The starting design was a helical minibinder of 90 residues, set against a C-type lectin domain-containing protein from Characiphysae, possibly just one domain of it.

Target sequence: SPFNFNSYSTYNKKKNTEPYILVEEKKSWHDAQRHCRLHHRDLTSVRNKSERKQIEHAVKILHFSRLWIGLFNESWEWSDKSNASFRYWESSQPDNQENNENCATVHTVDQGYWHDENCKKTHPFICHEGEFYSI

Starting design: MSFDEVLYALVRNPNMKKVRKAYRKAAKKALKRLRKGEISDSELAEEVEKHAKEAEKQAKEQGEENPEAYRKATRSFIKSLIITLIVAEN

The two are predicted to dock like this:
């Protein structure tokens, strides 16, 4: 087997790691954040139109309907603390149910628009990982 | 191993470098064919699933308690490689 447990270790955040890790196993938003912070870096931010289009294109090809991204909270801030102000909400979103832990998904069947959702729902998600050169 | 542990190993374990390279090469080739219109997105998904099922089969042959975790994690990992390749080629 290519899986060798005697080398299972937490070290080595190295150059050339994959910048995005898709995790298909469904988790609540906070469990997804914890997973990304433990194993990778953080839930991904979507910082501009180019990144949004790239993510939408990729996840459409891969046939996902909804994925957690790192946007959350009443202030709609990024989990990874990115300063990016870019947003791609669907019309009339967010609808602001009085939830202290509003969380955002990308809906690939709605042209990649974002929706707010109850953070306790479970979805697959995308972690940001490692270095990658700007485009 | 759990899904999380298998996926972490695929991403980070230095002993998996050869396996990562092989999956990256396969993903790059499949994505190239998709862009040329030689395969559909459904056919790409089938190729990814083939690799995932082979990983499960090998895990089962090695006596792993949870071979399904290997299938699911391998599928996630290869899909992650595809995302990376799309982003990098922009």
């Amino acid at each position: 087997s290519p899986f060798n447990f005697n080398s299972y270790s937490t070290y080595n955040k190295k150059k050339n790691t994959e910048p995005y890790i898709l995790v298909e196993e469904k988790k609540s938003w906070h469990d997804a954040q914890r997973h990304c912070r433990l194993h990778h870096r953080d839930l991904t931010s979507v910082r501009n139109k180019s990144e949004r289009k790239q993510i939408e294109h990729a996840v459409k090809i891969l046939h996902f309907s909804r994925l957690w991204i790192g946007l959350f909270n009443e202030s709609w801030e990024w989990s990874d603390k990115s300063n990016a102000s870019f947003r791609y909400w669907e019309s009339s979103q967010p609808d602001n149910q009085e939830n202290n832990e509003n969380c955002a998904t990308v809906h690939t069947v709605d042209q990649g628009y974002w929706h707010d959702e109850n953070c306790k729902k479970t979805h697959p998600f995308i972690c940001h990982e490692g270095e990658f050169y700007s485009i | 191993m759990s899904f999380d542990e298998v996926l972490y190993a695929l991403v980070r374990n230095p002993n998996m470098k050869k396996v990562r390279k092989a999956y990256r090469k396969a993903a790059k080739k499949a994505l190239k064919r998709l862009r040329k219109g030689e395969i559909s997105d459904s056919e790409l998904a089938e190729e990814v699933e083939k690799h995932a099922k082979e990983a499960e089969k090998q895990a089962k042959e090695q006596g792993e308690e949870n071979p399904e975790a290997y299938r699911k994690a391998t599928r996630s990992f290869i899909k992650s490689l595809i995302i990376t390749l799309i982003v990098a080629e922009n």

All structures here were computed, and the effect of each substitution was inferred from the predicted interface, without any measurement.

The binder gripped mainly through helices 1 and 4. On helix 1, Phe3 lay against the target's Val23 and Glu25, Leu7 and Val11 covered its Ile21, and Arg12 paired with its Glu129. Helix 4 followed the target strand spanning Tyr20 to Val23, with binder Ser80 hydrogen-bonded to the backbone of Leu22. The binder's Arg75 and Lys79 formed salt bridges with target Glu24, while its Ile82, Ile83, Ile86 and Val87 met the target helix carrying Gln54, Ala58 and Leu62. This design was the first reference, the best so far against which a variant was judged.

## Variant 1: Glu64→Gln

Glu64→Gln left the modelled interface essentially unchanged. This binder loop position made no lasting contact with the target as either acid or amide, so its charge probably mattered little. The reference kept Glu64.

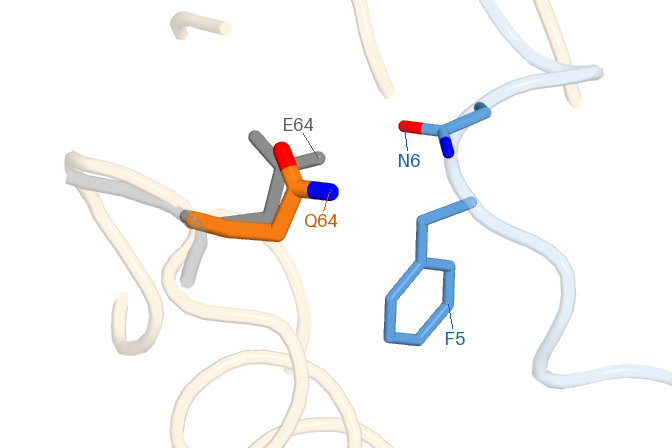
Glu64→Gln near target Phe5 and Asn6, with the old binder laid onto the new pose, the old side chain in gray, the new in orange and target residues in blue. Dashes in these pictures mark polar contacts in a single prediction; a bond that most other predictions lack is treated as absent in the text.

## Variant 2: Asp41→Leu

Asp41→Leu, on helix 3, ranked lower than the reference. The aspartate had only grazed the target's Lys60 and Ile61, whereas leucine settled against Ile61, and binder Pro14 gained contact with target Tyr8. The added packing does not explain the decline, though this edge of the site may prefer a polar side chain. Asp41 stayed.

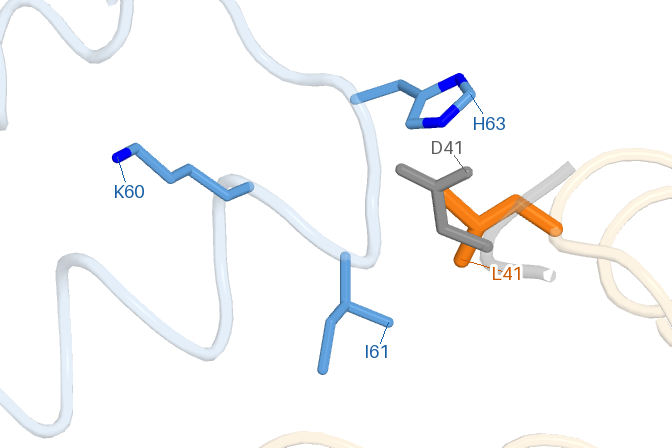
Asp41→Leu beside target Lys60, Ile61 and His63.

## Variant 3: Phe3→Tyr

With Phe3→Tyr on helix 1, the modelled interface improved. The ring still rested on the target's Val23 and Glu25, and the residue now also hydrogen-bonded to the backbone of Glu24. Tyrosine's hydroxyl probably provided an anchor at no cost in packing.

The pose shifted too. Binder Ser76 made closer contact with target Glu24, Arg75 lost its salt bridge to that residue, and binder Asp4 no longer sat close to the like-charged target Glu25. This variant became the reference.

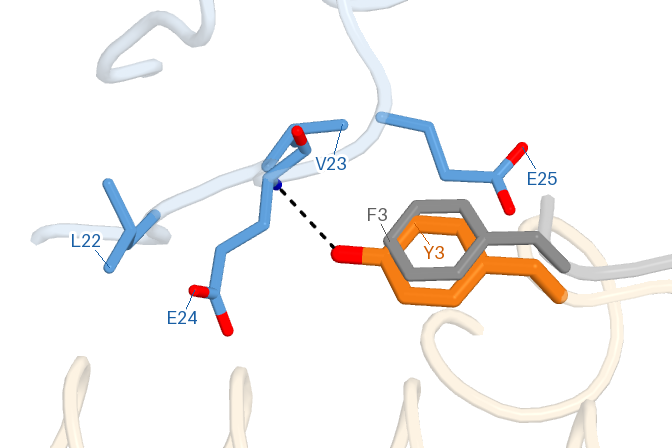
Phe3→Tyr with target Leu22, Val23, Glu24 and Glu25.

## Variant 4: Arg12→Tyr/Lys72→Tyr/Arg75→Tyr

Arg12→Tyr/Lys72→Tyr/Arg75→Tyr brought a large predicted loss, and the binder could not be placed with confidence. In the reference, Arg12 on helix 1 paired with target Glu129, while Lys72 and Arg75 on helix 4 brushed the acidic loop around target Glu24. Trading three positive charges for bulky rings may have spoiled both charge matching and fit, but the shares cannot be separated. None was kept.

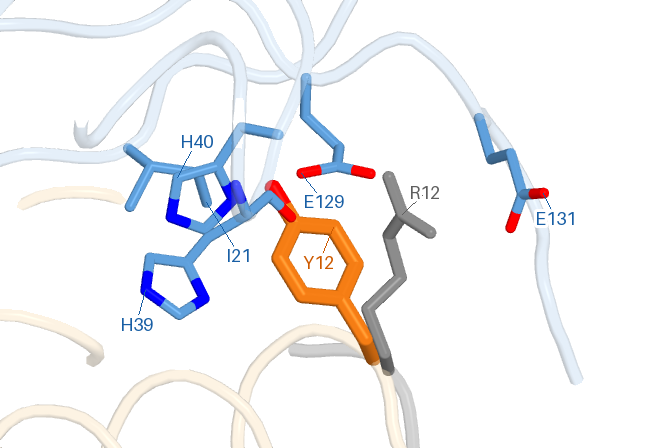
Arg12→Tyr laid onto the reference pose, near target His39, His40, Glu129 and Glu131.

## Variant 5: Arg20→Lys

Arg20→Lys, on helix 2, ranked level with the reference. Both side chains are long and positive, and neither held a contact with the target. The pose moved and binder Ile83 reached target Leu22, without a predicted benefit. The reference stood.

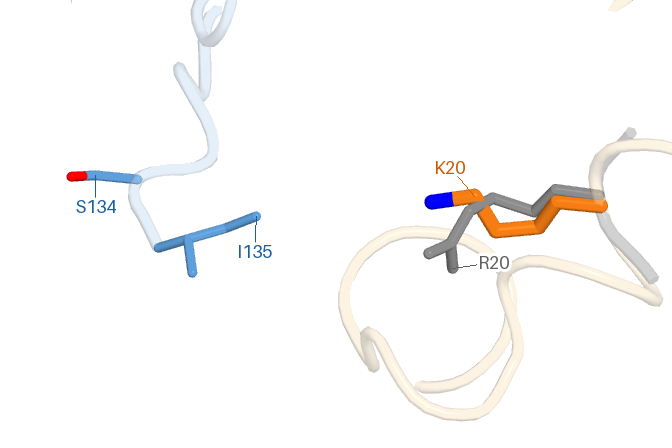
Arg20→Lys with target Ser134 and Ile135.

## Variant 6: Arg20→Asn/Lys28→Trp/Ser76→Arg

Arg20→Asn/Lys28→Trp/Ser76→Arg was predicted to destabilize the complex severely, leaving no reliable pose. The two helix 2 positions had lain outside the interface, but Ser76 on helix 4 had nestled against target Glu24 and hydrogen-bonded to it. Crowding by arginine there is a plausible cause, although it was never tested alone. All three were dropped.

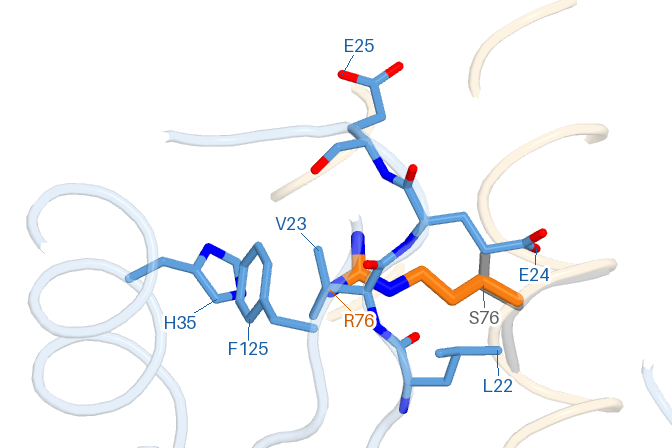
Ser76→Arg laid onto the reference pose, beside target Leu22, Val23, Glu24 and Glu25.

## Variant 7: Arg12→His

Arg12→His produced neither a predicted gain nor a loss. Histidine gave up the salt bridge with target Glu129 but still touched it, forming hydrogen bonds to it and to the backbone of target His39. Binder Phe77 and Ile83 also picked up target Phe132 and Leu22, respectively. The salt bridge therefore seemed dispensable, though Arg12 remained in the reference.

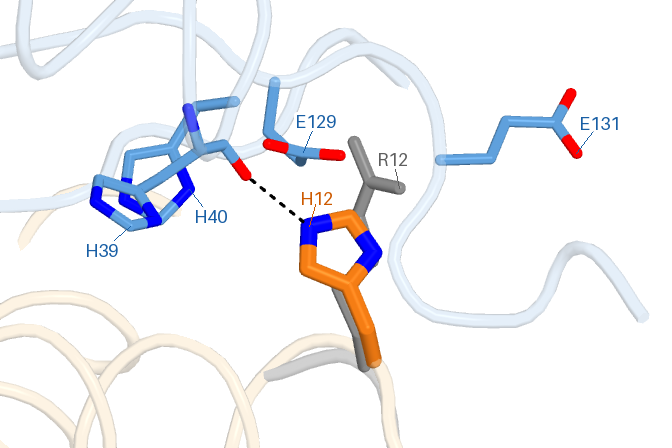
Arg12→His among target His39, His40, Glu129 and Glu131.

## Variant 8: Arg75→Asn/Lys79→Ile/Ser80→Tyr

The modelled interface deteriorated sharply with Arg75→Asn/Lys79→Ile/Ser80→Tyr, all on helix 4, and no dependable pose emerged. Arg75 had been marginal, but Lys79 had laid its aliphatic stem across target Leu22, Leu62 and Phe64 while pairing with Glu24. Ser80 had sat against target Ile21 and bonded to the Leu22 backbone. Isoleucine cannot form a salt bridge, and tyrosine probably overfilled the serine's space, so either could have contributed. The set was discarded.

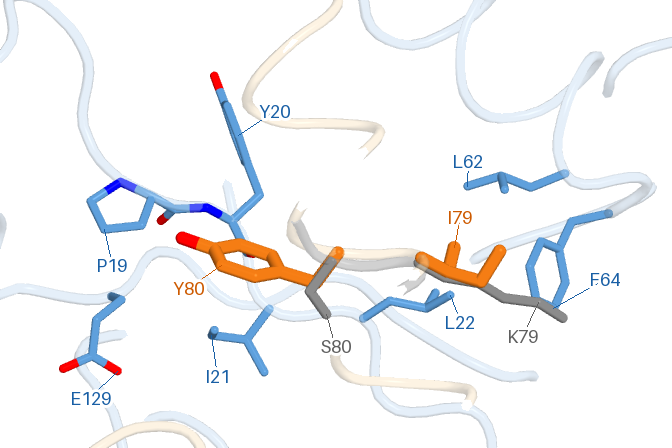
Lys79→Ile and Ser80→Tyr laid onto the reference pose, with target Ile21, Leu22, Leu62 and Phe64.

## Variant 9: Asp4→Thr

Asp4→Thr, on helix 1, gave a predicted gain. Aspartate had touched target His35 and formed a salt bridge with Lys27. Threonine surrendered that bridge but lay against both His35 and His39, suggesting that a small neutral side chain with a methyl group suited the two rings better. Elsewhere, binder Arg12 gained target Phe132, while Ser76 and Lys79 each lost some contact with target Glu24. Thr4 joined Tyr3 in the new reference.

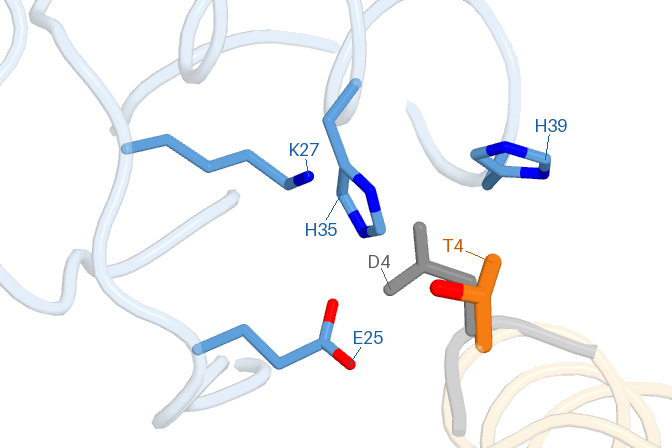
Asp4→Thr with target Glu25, Lys27, His35 and His39.

## Variant 10: Asp41→Met

Asp41→Met was predicted to destabilize the complex. In this reference, the helix 3 aspartate touched target Ile61 and hydrogen-bonded to His63, and methionine kept only the Ile61 contact. Together with the leucine result, this suggested that a larger, greasy side chain was a poor exchange for a short polar one here. Asp41 was retained.

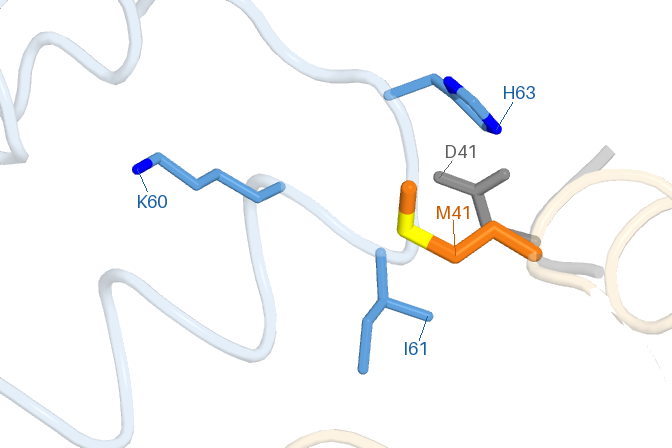
Asp41→Met next to target Lys60, Ile61 and His63.

## Variant 11: Asp41→Thr/Ile83→Tyr/Val87→Trp

Asp41→Thr/Ile83→Tyr/Val87→Trp ranked far lower. Threonine preserved the contacts with target Ile61 and His63, including the hydrogen bond. On helix 4, Tyr83 exchanged target Leu62 for Ile55 and Ile126, and Trp87 added target Glu51 and a backbone hydrogen bond to Gln54. Binder Arg12 lost its bond to the target His40 backbone, and Ala88 left target Thr17.

The two large rings may have kept the helix from seating properly despite their new contacts, but no single substitution can be blamed. The reference was unchanged.

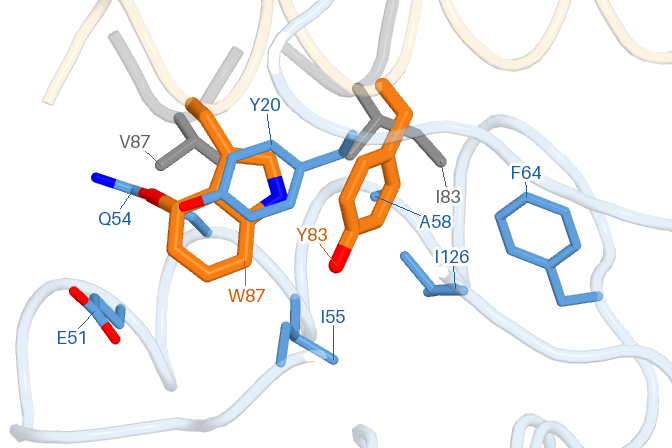
Ile83→Tyr and Val87→Trp against target Tyr20, Glu51, Gln54, Ile55, Ala58 and Ile126.

## Variant 12: Lys79→Leu/Val87→Tyr/Ala88→Ser

A large predicted loss followed Lys79→Leu/Val87→Tyr/Ala88→Ser on helix 4. Leu79 still met target Leu22 and Leu62 but lacked the Phe64 contact and the Glu24 salt bridge. Tyr87 lay against target Ser50 and Gln54, abandoning Tyr20 and Ile55, and Ser88 no longer touched Thr17.

Binder Ile82 and Ile83 both came away from target Leu62, and Asp41 lost its bond to His63. New polar contacts, including a salt bridge from binder Arg75 to target Glu24, apparently could not offset the loosened hydrophobic packing. Nothing was carried forward.

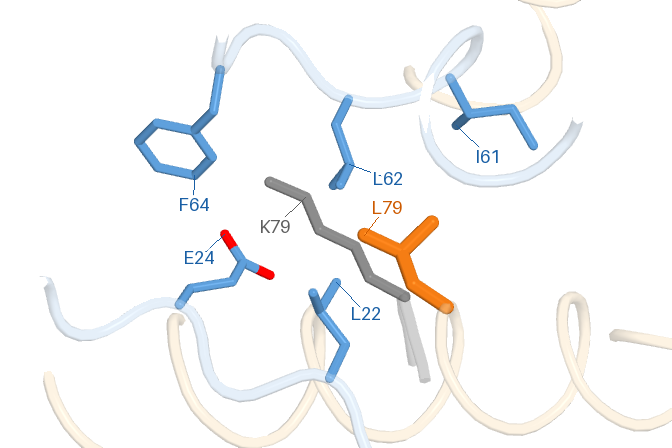
Lys79→Leu with target Leu22, Glu24, Leu62 and Phe64.

## Variant 13: Tyr3→Leu

Tyr3→Leu made the modelled interface deteriorate markedly. Leucine lost the hydrogen bond to the target's Glu24 backbone and scarcely reached Glu25, and binder Asp41 also lost its bond to target His63. The order of tyrosine, phenylalanine and then leucine suggested that the ring supplied reach and packing, with the hydroxyl adding an anchor. Tyr3 stayed.

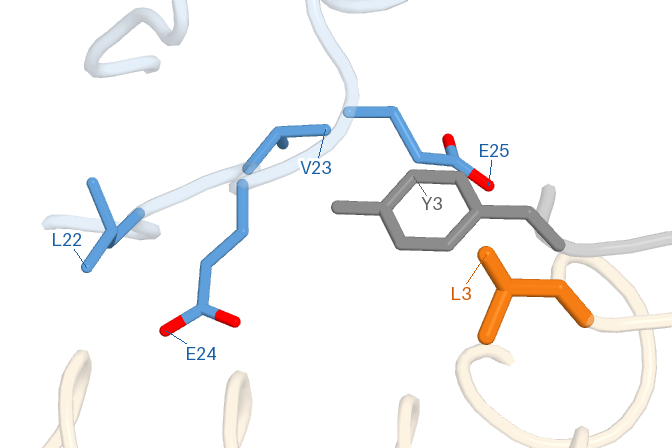
Tyr3→Leu beside target Leu22, Val23, Glu24 and Glu25.

## Variant 14: Arg75→His

Arg75→His, on helix 4, ranked lower. Histidine formed a hydrogen bond with target Glu24, which arginine had only skimmed, while binder Arg12 lost contact with target Phe132. These contacts offer no clear explanation, but a full positive charge near the acidic loop may help even without a steady salt bridge. The reference kept Arg75.

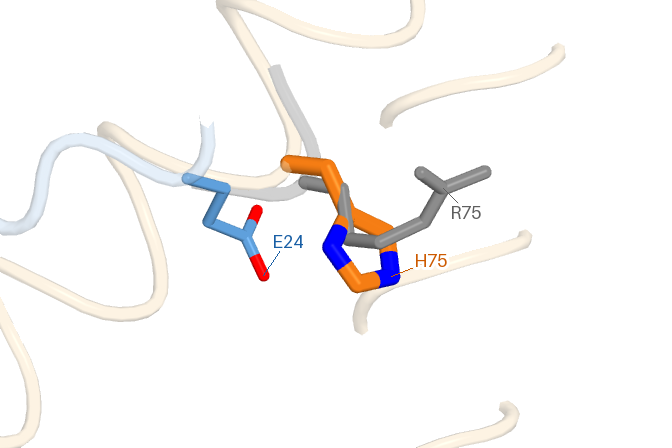
Arg75→His and target Glu24.

## Variant 15: Ala45→Asn/Ile83→Leu/Asn90→Tyr

Ala45→Asn/Ile83→Leu/Asn90→Tyr was predicted to stabilize the complex. On helix 3, where alanine had made no steady contact, Asn45 hydrogen-bonded to the backbone of target Ile61 and touched Leu62. On helix 4, Leu83 kept target Tyr20 and Ala58 and traded Leu62 for Leu22 and Ile55. The terminal Tyr90 lost asparagine's faint contacts with target Ser50 and Gln54.

Binder Tyr3 also regained target Val23 and Arg75 paired with Glu24, while Lys79 left Leu22. The new hydrogen bond and the refitted leucine are both plausible contributors, but neither was isolated. All three substitutions entered the reference.

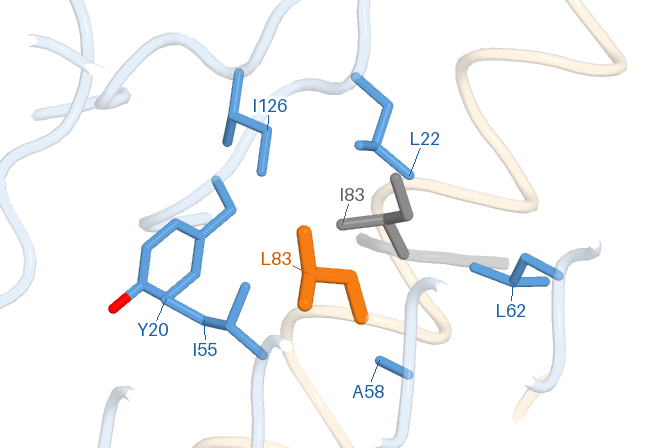
Ile83→Leu among target Tyr20, Leu22, Ile55, Ala58, Leu62 and Ile126.

## Variant 16: Ser80→Met

Ser80→Met caused a large predicted loss, with no trustworthy placement of the binder. Serine had fitted between helix 4 and the target strand, touching Ile21 and bonding to the Leu22 backbone. Methionine has no hydroxyl and probably needs more room than the gap allows, a reading that also fits the earlier variant containing Tyr80. Ser80 was kept.

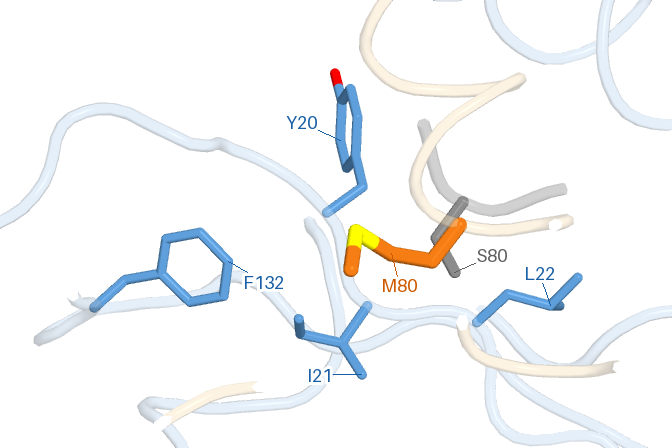
Ser80→Met laid against target Tyr20, Ile21, Leu22 and Phe132.

## Variant 17: Leu7→Arg/Asn45→Asp/Tyr70→Arg

Leu7→Arg/Asn45→Asp/Tyr70→Arg ranked far below the reference. On helix 1, leucine's packing against target Ile21 dwindled to a glancing contact. Asp45 bonded to target His63 in place of the Ile61 backbone, to whose carbonyl a charged aspartate cannot donate a hydrogen bond. Arg70 on helix 4 newly touched the target's Phe3, and binder Ser76 bonded to the target Leu22 backbone.

However, binder Tyr3 lost target Val23 and its Glu24 hydrogen bond, and Thr4 lost His35. A charge at the hydrophobic position 7 may have unseated helix 1, though the other substitutions could share responsibility. None was adopted.

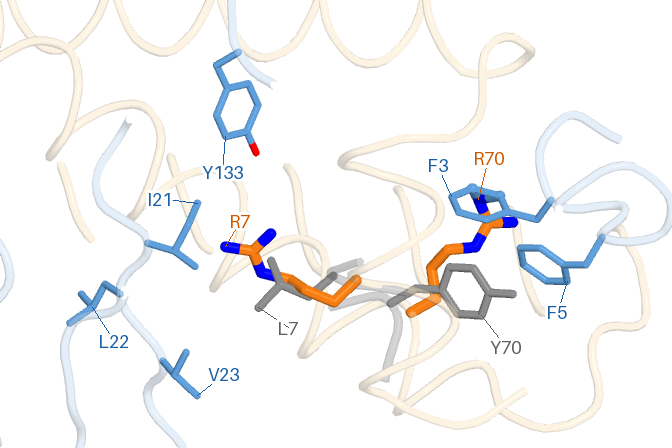
Leu7→Arg and Tyr70→Arg with target Phe3, Phe5, Ile21, Leu22 and Val23.

## Variant 18: Arg12→Ile

Arg12→Ile made no appreciable difference to the modelled interface. Isoleucine kept only the contact with target Phe132, giving up the Glu129 salt bridge and the hydrogen bond to the His40 backbone. As with histidine, arginine's polar contacts seemed to add little, perhaps because water competes for them. The reference retained Arg12.

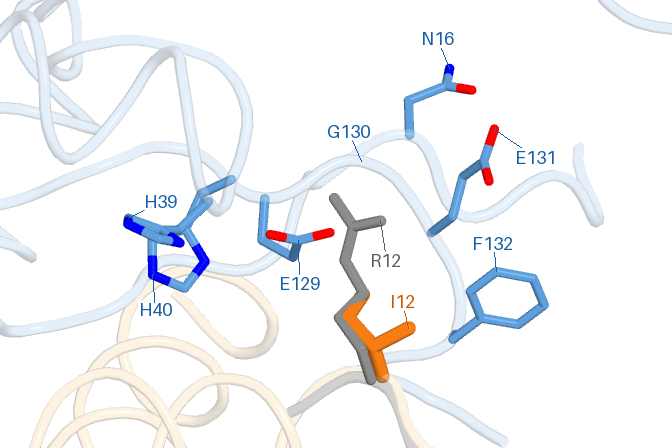
Arg12→Ile near target His40, Glu129 and Phe132.

## The final design and the target's preferences

The best design overall was variant 15, carrying Phe3→Tyr/Asp4→Thr/Ala45→Asn/Ile83→Leu/Asn90→Tyr. It ranked far higher than the start, and its interface was predicted with confidence.

Final design: MSYTEVLYALVRNPNMKKVRKAYRKAAKKALKRLRKGEISDSELNEEVEKHAKEAEKQAKEQGEENPEAYRKATRSFIKSLILTLIVAEY

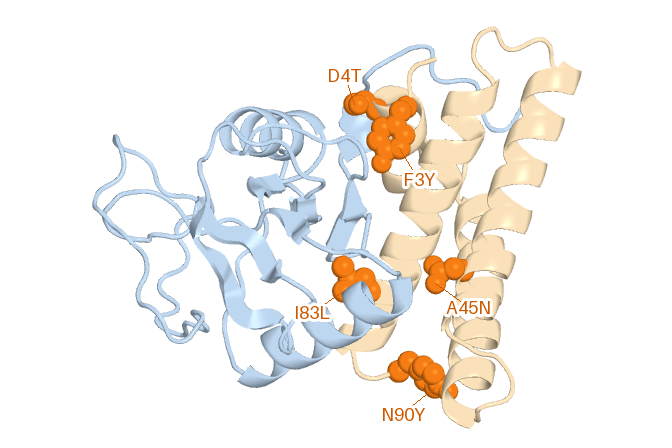
The whole final complex, with the target in pale blue, the binder in pale orange and side chains that differ from the start as orange spheres.

The predictions favored a binder that closely flanked the target strand from Tyr20 to Val23. On helix 1, single substitutions supported tyrosine at position 3, packing on target Val23 and Glu25 and bonding to the Glu24 backbone, and a small neutral threonine at position 4 against the target's histidines. Leu7 and Val11 provided hydrophobic cover for target Ile21.

On helix 4, the predictions favored a small serine at position 80 and arginine over histidine at 75. Variants with several substitutions pointed, less firmly, to a small polar Ser76, to Lys79 for both its stem and its charge, and to compact aliphatic residues at 83 and 87 facing target Tyr20 and Ile55. On helix 3, short polar residues at 41 and 45 appeared to suit the end of the target helix near Ile61 and His63. Positions 12, 20 and 64 tolerated the single substitutions tried.

The modelled results argued against losing the ring at position 3, enlarging Ser80 or placing large hydrophobic residues at 41. More tentatively, they warned against bulk at 76, aromatic rings at 83 and 87, a charge at 7, and removing positive charge opposite target Glu24.